The target is an ADP ribosyltransferase domain-containing protein from Thermoanaerobacterium aotearoense, possibly just one domain of it. The binding site is a largely hydrophobic surface of beta strands, bordered by loops and a few charged side chains.

Target sequence: MMLLVNIDDALNNSIIPENIILFRWVKFNSLEIDKIQINKYFAEKGYVSTNLIPSVPNEIDYNLLFIIKAPKGKRGAIISNISKRTHVNEYEFLLPRNQIFKIIQVVYLKGNKGILLCNLC

The starting design is a 68-residue minibinder: MLELIRIVRRRDEETGIPVVFLVLRDPDGTIAAAVAYVDDDGDWVFRELDAEERAELLEWIREQDERQ

In silico complex, binder last:
């Protein structure tokens, strides 16, 4: 199946037209909390799923929020996943593979919970 | 433990820039609010709201919830 090629083609043809803010909740391993530092870079090998509309998740395992500046000119695409059964509009925004992020500020970080401001580089 | 209880995105009326508001509750039940946005230079701005700004935000949130 050529699904990965189709995703890469879609992302390569999609440019972010203005600075936007994206939201990503992750299940963060609390044993690695000390590795979160201002000005540190981290890389994501896979596609990065974000949301355009912020929410607080119902699942307690989603404990770390990245609030991401995605600058004009970077690649990414809105992926519609509207479910007719739930009537939920989910505005997922997919970023390409191998993206690098910089942690700009820790809004708070305690125990296994946190909120970070970061830049998509 | 400080808990995020609400996050909303608004647009600044003058600039059209998206602005993120965070509503947090500390362990004694006190509500705090903060704002984050990216300025014209591309830099993050983050600060806590004062009491007047927080009250306006909470009223705006209440009004949005009532439209649901």
């Amino acid at each position: 199946m050529m699904l990965l090629v189709n995703i890469d083609d879609a992302l390569n043809n999609s440019i972010i037209p203005e600075n936007i803010i994206l939201f990503r909740w992750v299940k963060f391993n609390s044993l690695e909390i000390d590795k979160i530092q201002i000005n540190k870079y981290f890389a994501e090998k896979g596609y990065v799923s974000t949301n355009l509309i912020p929410s607080v998740p119902n699942e307690i395992d989603y404990n770390l929020l990245f609030i991401i500046k995605a600058p004009k000119g970077k690649r990414g695409a809105i992926i519609s996943n509207i479910s007719k059964r739930t009537h939920v509009n989910e505005y997922e925004f997919l970023l390409p593979r191998n993206q690098i992020f910089k942690i700009i500020q820790v809004v708070y970080l305690k125990g296994n919970k946190g909120i970070l401001l970061c830049n998509l580089c | 433990m400080l808990e995020l209880i609400r996050i909303v995105r608004r647009r600044d009326e003058e600039t059209g820039i998206p602005v993120v508001f965070l509503v947090l509750r500390d362990p004694d039940g006190t509500i705090a609010a903060a704002v984050a946005y990216v300025d014209d230079d591309g830099d993050w701005v983050f600060r806590e709201l004062d009491a007047e700004e927080r009250a306006e935000l909470l009223e705006w949130i209440r009004e949005q919830d009532e439209r649901q």

All structures and outcomes here come from computational prediction, not measurement, and real binding may differ. Each trial mutates the parent sequence, meaning the best design so far, and is compared with it.

## Trial 1: W44R and F46Y

W44R with F46Y is predicted to make binding much weaker. In the parent, the binder's Trp44 lies against the target's Ile21, Ile67, Ile68, Lys69, Ile104 and Leu117, and hydrogen bonds to Asn119 and the Cys118 backbone. On the same binder strand, Phe46 meets the target's Gln105, Val107 and Leu117. The variant cannot be placed reliably. A charge and a hydroxyl probably suit these greasy surroundings poorly, though their effects cannot be separated.

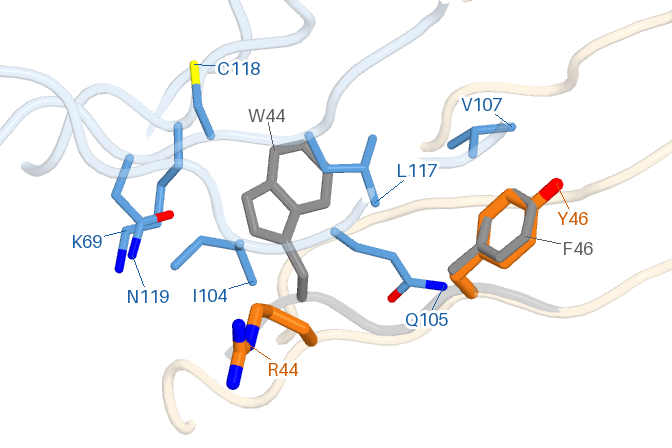
W44R and F46Y laid onto the parent's pose near the target's Ile104, Val107 and Leu117, with old side chains gray, new ones orange and target residues blue. Each close-up shows one of several predicted models, with close polar atoms joined by dashes; some don't hold up in repeat predictions, and the text doesn't count them.

## Trial 2: L2M and W44I

The predicted annotation for L2M with W44I is strongly affinity-reducing. The binder's Leu2 hydrogen bonds to the target's Tyr108 through its backbone, which methionine could also do, yet no dependable complex emerges. Suspicion therefore falls on W44I: isoleucine is hydrophobic but lacks tryptophan's broad ring and hydrogen-bond donor.

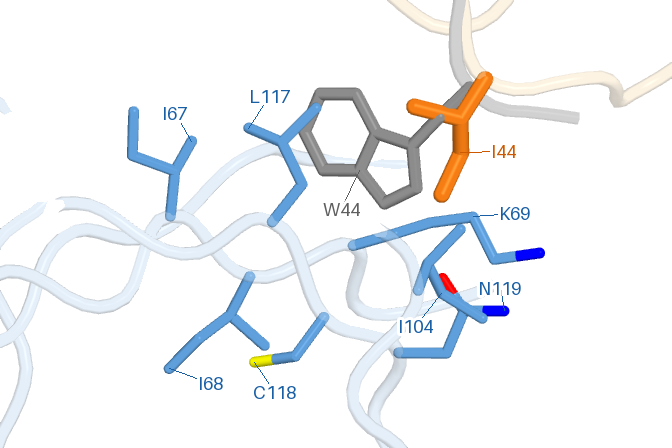
W44I laid onto the parent's pose beside the target's Ile67, Ile104 and Leu117.

## Trial 3: V20P and F46H

Adding V20P and F46H to the binder should make binding weaker. The binder's Val20 touches the target's Ile21 and Phe23, whereas proline keeps only Phe23. His46 retains the phenylalanine's partners and adds a hydrogen bond to the target's Gln105, and further hydrogen bonds appear elsewhere. These gains evidently fall short, perhaps because proline disrupts a strand or histidine is too polar here.

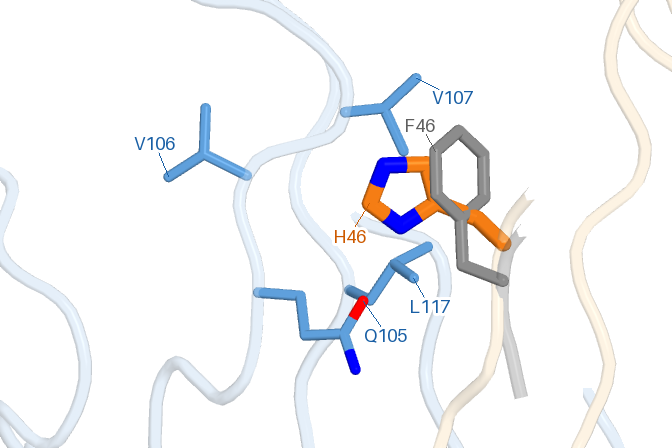
F46H beside the target's Gln105, Val107 and Leu117.

## Trial 4: P18L and P27S

P18L with P27S makes predicted binding stronger. Binder residue 18 only grazes the target's Ile21, as either proline or leucine, and loop residue 27 has no lasting target contact in either form. The contacts do not explain the gain, though removing a strand proline may help the binder fold. Both mutations enter the parent sequence.

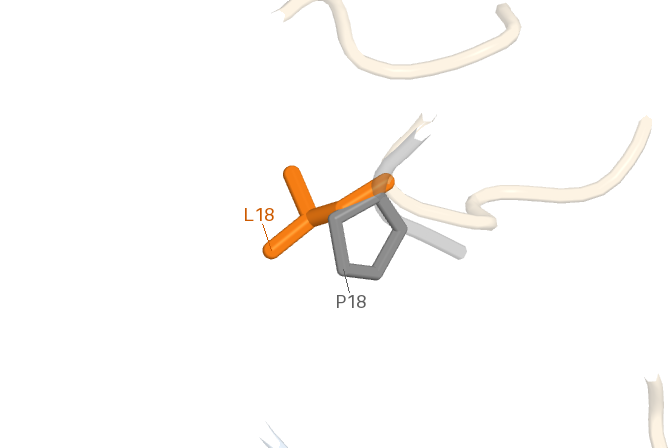
P18L, with no target residue close enough to be drawn.

## Trial 5: E3P and W44I

E3P with W44I is annotated as strongly affinity-reducing in the prediction. The binder's Glu3 only brushes the target's Tyr108 and Lys113, while Trp44 is extensively engaged. The variant's position is uncertain. Proline may disturb the first strand, but W44I has now fared badly with two different partners, pointing toward the missing tryptophan.

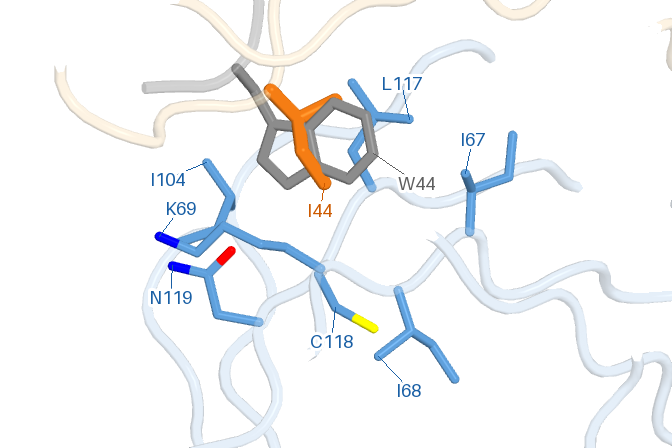
W44I laid onto the parent's pose near the target's Ile67, Lys69 and Asn119.

## Trial 6: M1Y and W44Q

Introducing M1Y and W44Q should make predicted binding far weaker. The binder's Met1 has only slight contact with the target's Lys110, so there is little to lose there. Glutamine at binder position 44 can form hydrogen bonds but offers little surface for the target's isoleucines, a plausible reason why no trustworthy arrangement is found.

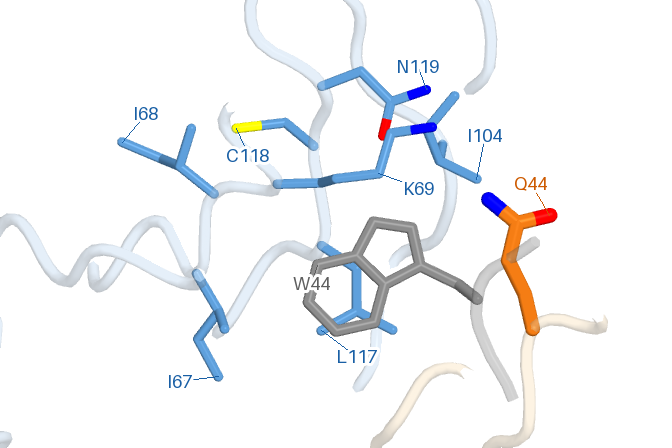
W44Q laid onto the parent's pose near the target's Ile104, Cys118 and Asn119.

## Trial 7: L18R and G42D

L18R with G42D is expected to make binding weaker. The binder's Arg18 trades a glancing contact with the target's Ile21 for a salt bridge to its Glu18. Asp42 keeps the glycine's backbone hydrogen bond to the target's Lys69 and adds side-chain contact and a salt bridge. The contacts leave the loss unexplained, and show that new charge pairs need not improve a design.

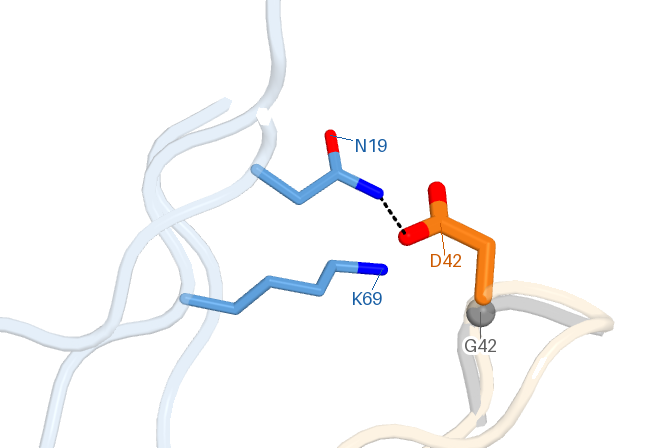
G42D beside the target's Asn19 and Lys69.

## Trial 8: M1V and L22A

The prediction marks M1V with L22A as strongly affinity-reducing. The binder's Met1 lightly touches the target's Lys110, and Leu22 its Ile67 and Val107; neither replacement holds a contact. The penalty is large for such light contacts, so Leu22 may also support the binder's fold or fill space between the proteins.

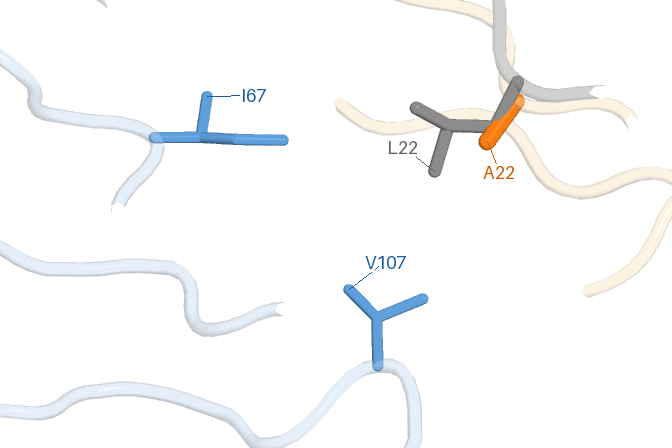
L22A near the target's Ile67 and Val107.

## Trial 9: E3Y and L22A

Adding E3Y and L22A is expected to weaken binding greatly. The binder's Glu3 and Leu22 both touch the target only lightly, yet the variant has no reliable placement. A second large loss involving L22A suggests that the leucine's bulk matters, although it is never changed alone.

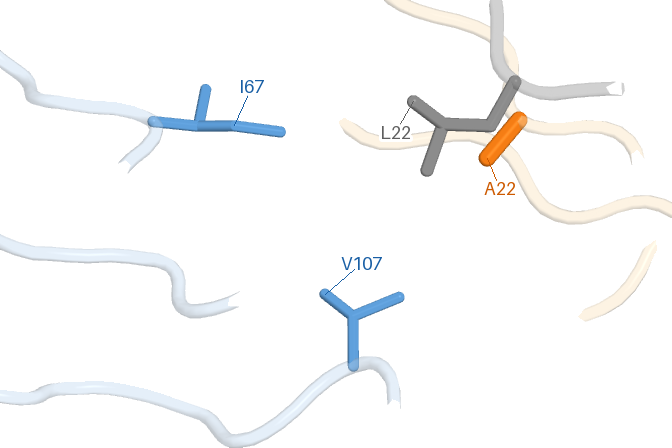
L22A with the target's Ile67 and Val107.

## Trial 10: G42W and W44M

G42W with W44M makes modelled binding much weaker. In the parent, the binder's Gly42 hydrogen bonds to the target's Lys69, beside the Trp44 contacts. The variant's binding mode is unresolved. A tryptophan two positions away apparently cannot stand in for the original, and may itself crowd a spot that held only glycine.

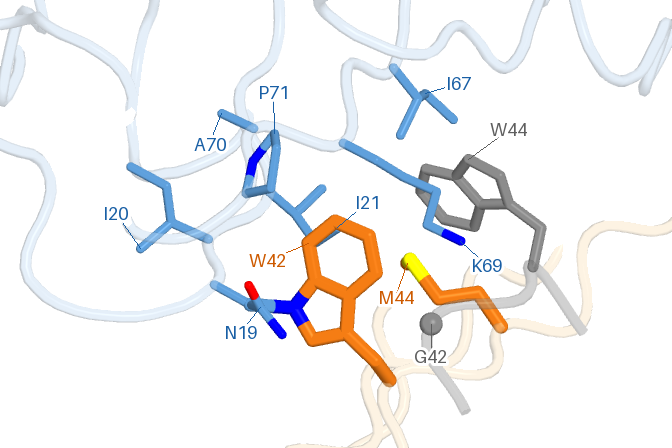
W44M and G42W near the target's Ile21, Ile67 and Lys69.

## Trial 11: I7M and R9I

The predicted annotation for I7M with R9I is affinity-enhancing. The binder's Ile7 rests on the target's Phe23, Pro54 and Ser55, and the longer Met7 reaches Trp25 and Leu65 as well. Binder residue 9 gives up its hydrogen bond to the target's Leu52 backbone, keeps Pro54 and gains Phe23. The binder's Leu18 also picks up the target's Ile20. Broader hydrophobic coverage probably outweighs the lost bond, and both mutations are carried forward.

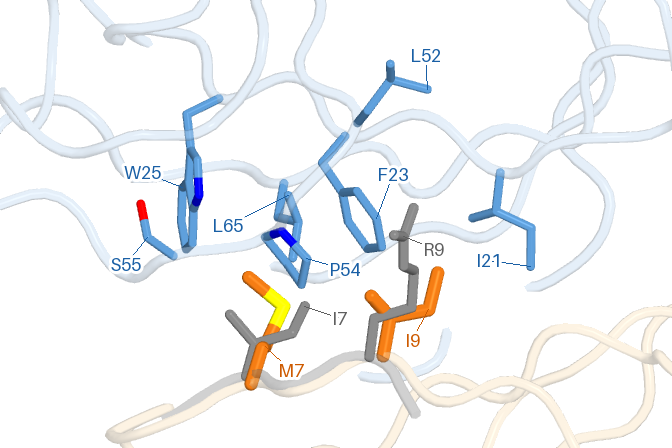
I7M and R9I beside the target's Phe23, Trp25, Pro54 and Leu65.

## Trial 12: L2K and G42D

Adding L2K and G42D should tighten predicted binding. Binder residue 2 exchanges its contacts with the target's Tyr108 for a backbone-to-backbone hydrogen bond with Lys110, while the binder's Met1 settles against the target's Tyr108 and Leu109. Asp42 forms a salt bridge to the target's Lys69 in place of the glycine's backbone bond. That bridge also appeared in trial 7, so its value may depend on context, or the rearranged N-terminus may supply the gain. Both mutations join the parent sequence.

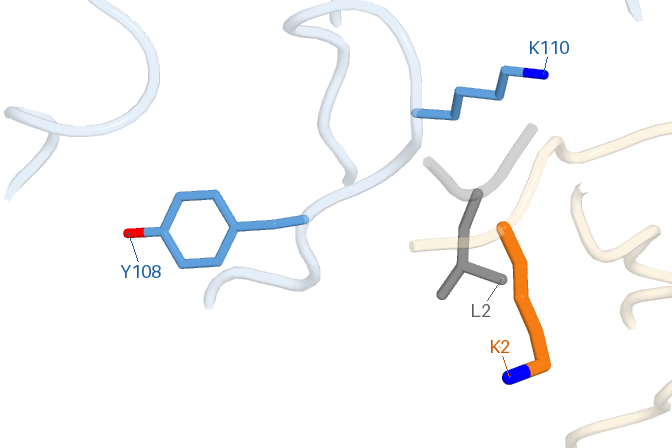
L2K beside the target's Tyr108 and Lys110.

## Trial 13: L24I and A36K

L24I with A36K is predicted to make binding far weaker. Binder residue 24 moves from skimming the target's Leu109 to resting on Tyr108, and Lys36 loses the alanine's slight contact with the target's Leu117. The binder's Met1 leaves Tyr108 and Leu109, and Lys2 loses its bond to Lys110. New contacts from the binder's Lys2 and Leu4 do not appear to compensate. A long, charged lysine may also fit poorly near a hydrophobic patch.

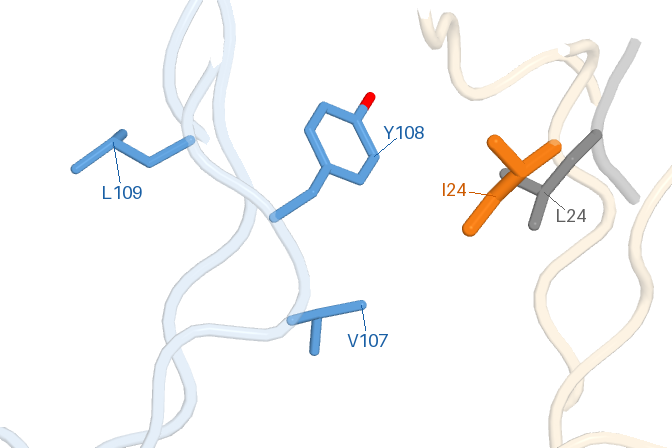
L24I beside the target's Val107, Tyr108 and Leu109.

## Trial 14: L4W and I5W

L4W with I5W is computed to be strongly affinity-reducing. The binder's Leu4 sits against the target's Trp25 and Val56, but Trp4 loses contact. Trp5 takes over those partners and adds the target's Ile115, where isoleucine had only grazed Val56. The binder as a whole sits differently, suggesting that two large rings do not fit the original arrangement.

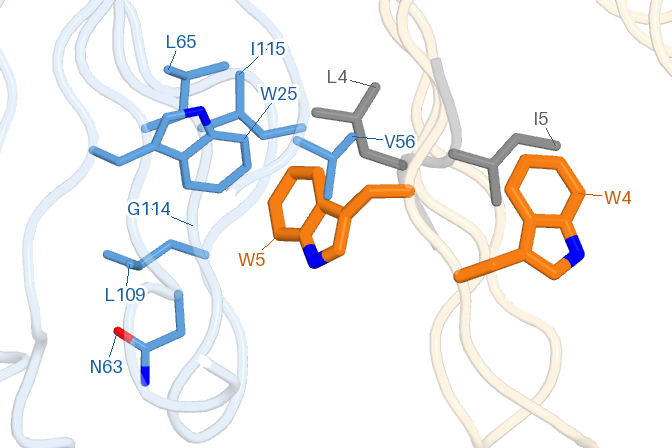
I5W and L4W near the target's Trp25, Val56 and Ile115.

## Trial 15: L24Y and F46K

With L24Y and F46K added, binding is expected to be much weaker. The parent's Leu24 just reaches the target's Leu109, and Phe46 covers its Val107 and Leu117. No convincing complex is predicted for the variant. Lysine puts a charge where a ring met hydrophobic side chains, a likely cost, though the larger tyrosine may contribute.

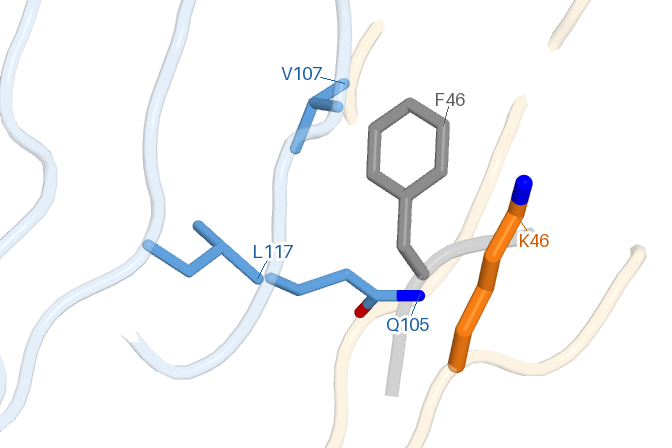
F46K beside the target's Gln105, Val107 and Leu117.

## Trial 16: R11H and F46L

R11H with F46L makes predicted binding much weaker. The binder's His11 loses the arginine's salt bridge to the target's Glu18, and Leu46 keeps the target's Val107 but no longer reaches Leu117. The N-terminal contacts gained in trial 12 also disappear. The binder's Leu4, Met7 and Leu22 gain hydrophobic contacts, apparently too little to offset these losses.

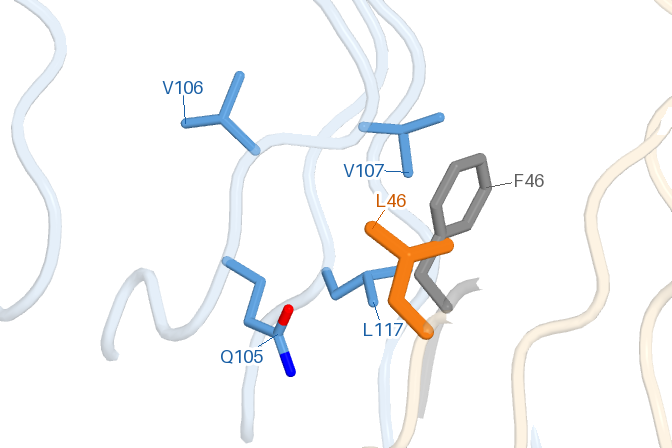
F46L near the target's Val107 and Leu117.

## Trial 17: R11K and V38L

The predicted annotation for R11K with V38L is strongly affinity-reducing. The binder's Lys11 stays positive but does not keep the salt bridge to the target's Glu18, perhaps lacking arginine's reach. Leu38 retains the valine's contact with the target's Lys69 and adds Ile21. Despite some gains elsewhere, the N-terminal contacts from trial 12 are again lost, so the extra bulk may shift the binder.

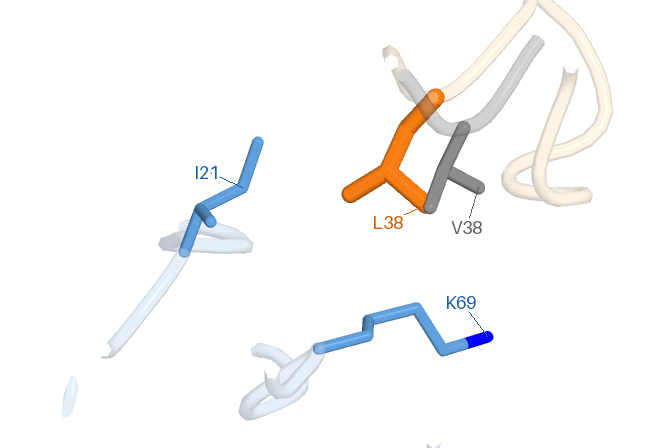
V38L beside the target's Ile21 and Lys69.

## The final design

The best design is the one from trial 12, carrying L2K, I7M, R9I, P18L, P27S and G42D. Its interface is modelled with confidence, and its predicted binding is far stronger than the starting design's.

Final sequence: MKELIRMVIRRDEETGILVVFLVLRDSDGTIAAAVAYVDDDDDWVFRELDAEERAELLEWIREQDERQ

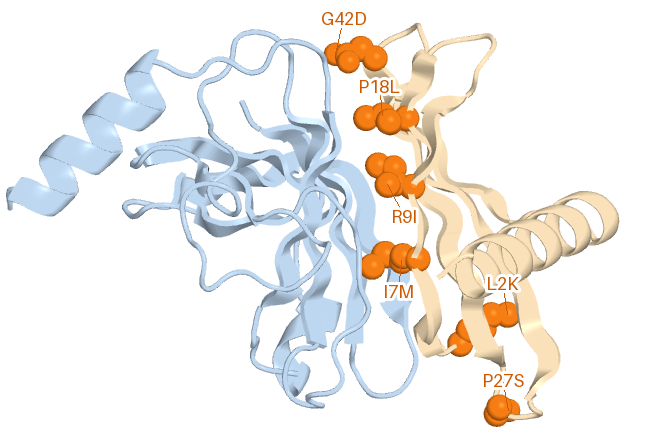
The final complex, with the target pale blue, the binder pale orange and side chains that differ from the start as orange spheres.

## What this target wants

The predictions favor tryptophan at binder position 44, covering the target's Ile21, Ile67, Ile104 and Leu117 while hydrogen bonding to Cys118 and Asn119. They also favor phenylalanine at 46, over the target's Val107 and Leu117. Every variant that replaces either does worse, although each carries a second mutation.

Across the target's Phe23, Trp25, Pro54 and Val56, the predictions favor aliphatic binder side chains: Leu4, Met7, Ile9 and Val20. The binder's Leu18 and Val38 extend the interface to the target's Ile20, Ile21 and Lys69, and Leu22 seems worth keeping despite its light contacts.

At the edges, the favored design pairs its Arg11 with the target's Glu18 and its Asp42 with Lys69, and holds its N-terminus against the target's Tyr108 to Lys110. The predictions argue against prolines in the binder's strands, charges facing hydrophobic patches and paired tryptophans at positions 4 and 5. An extra hydrogen bond or salt bridge alone is no assurance of better predicted binding.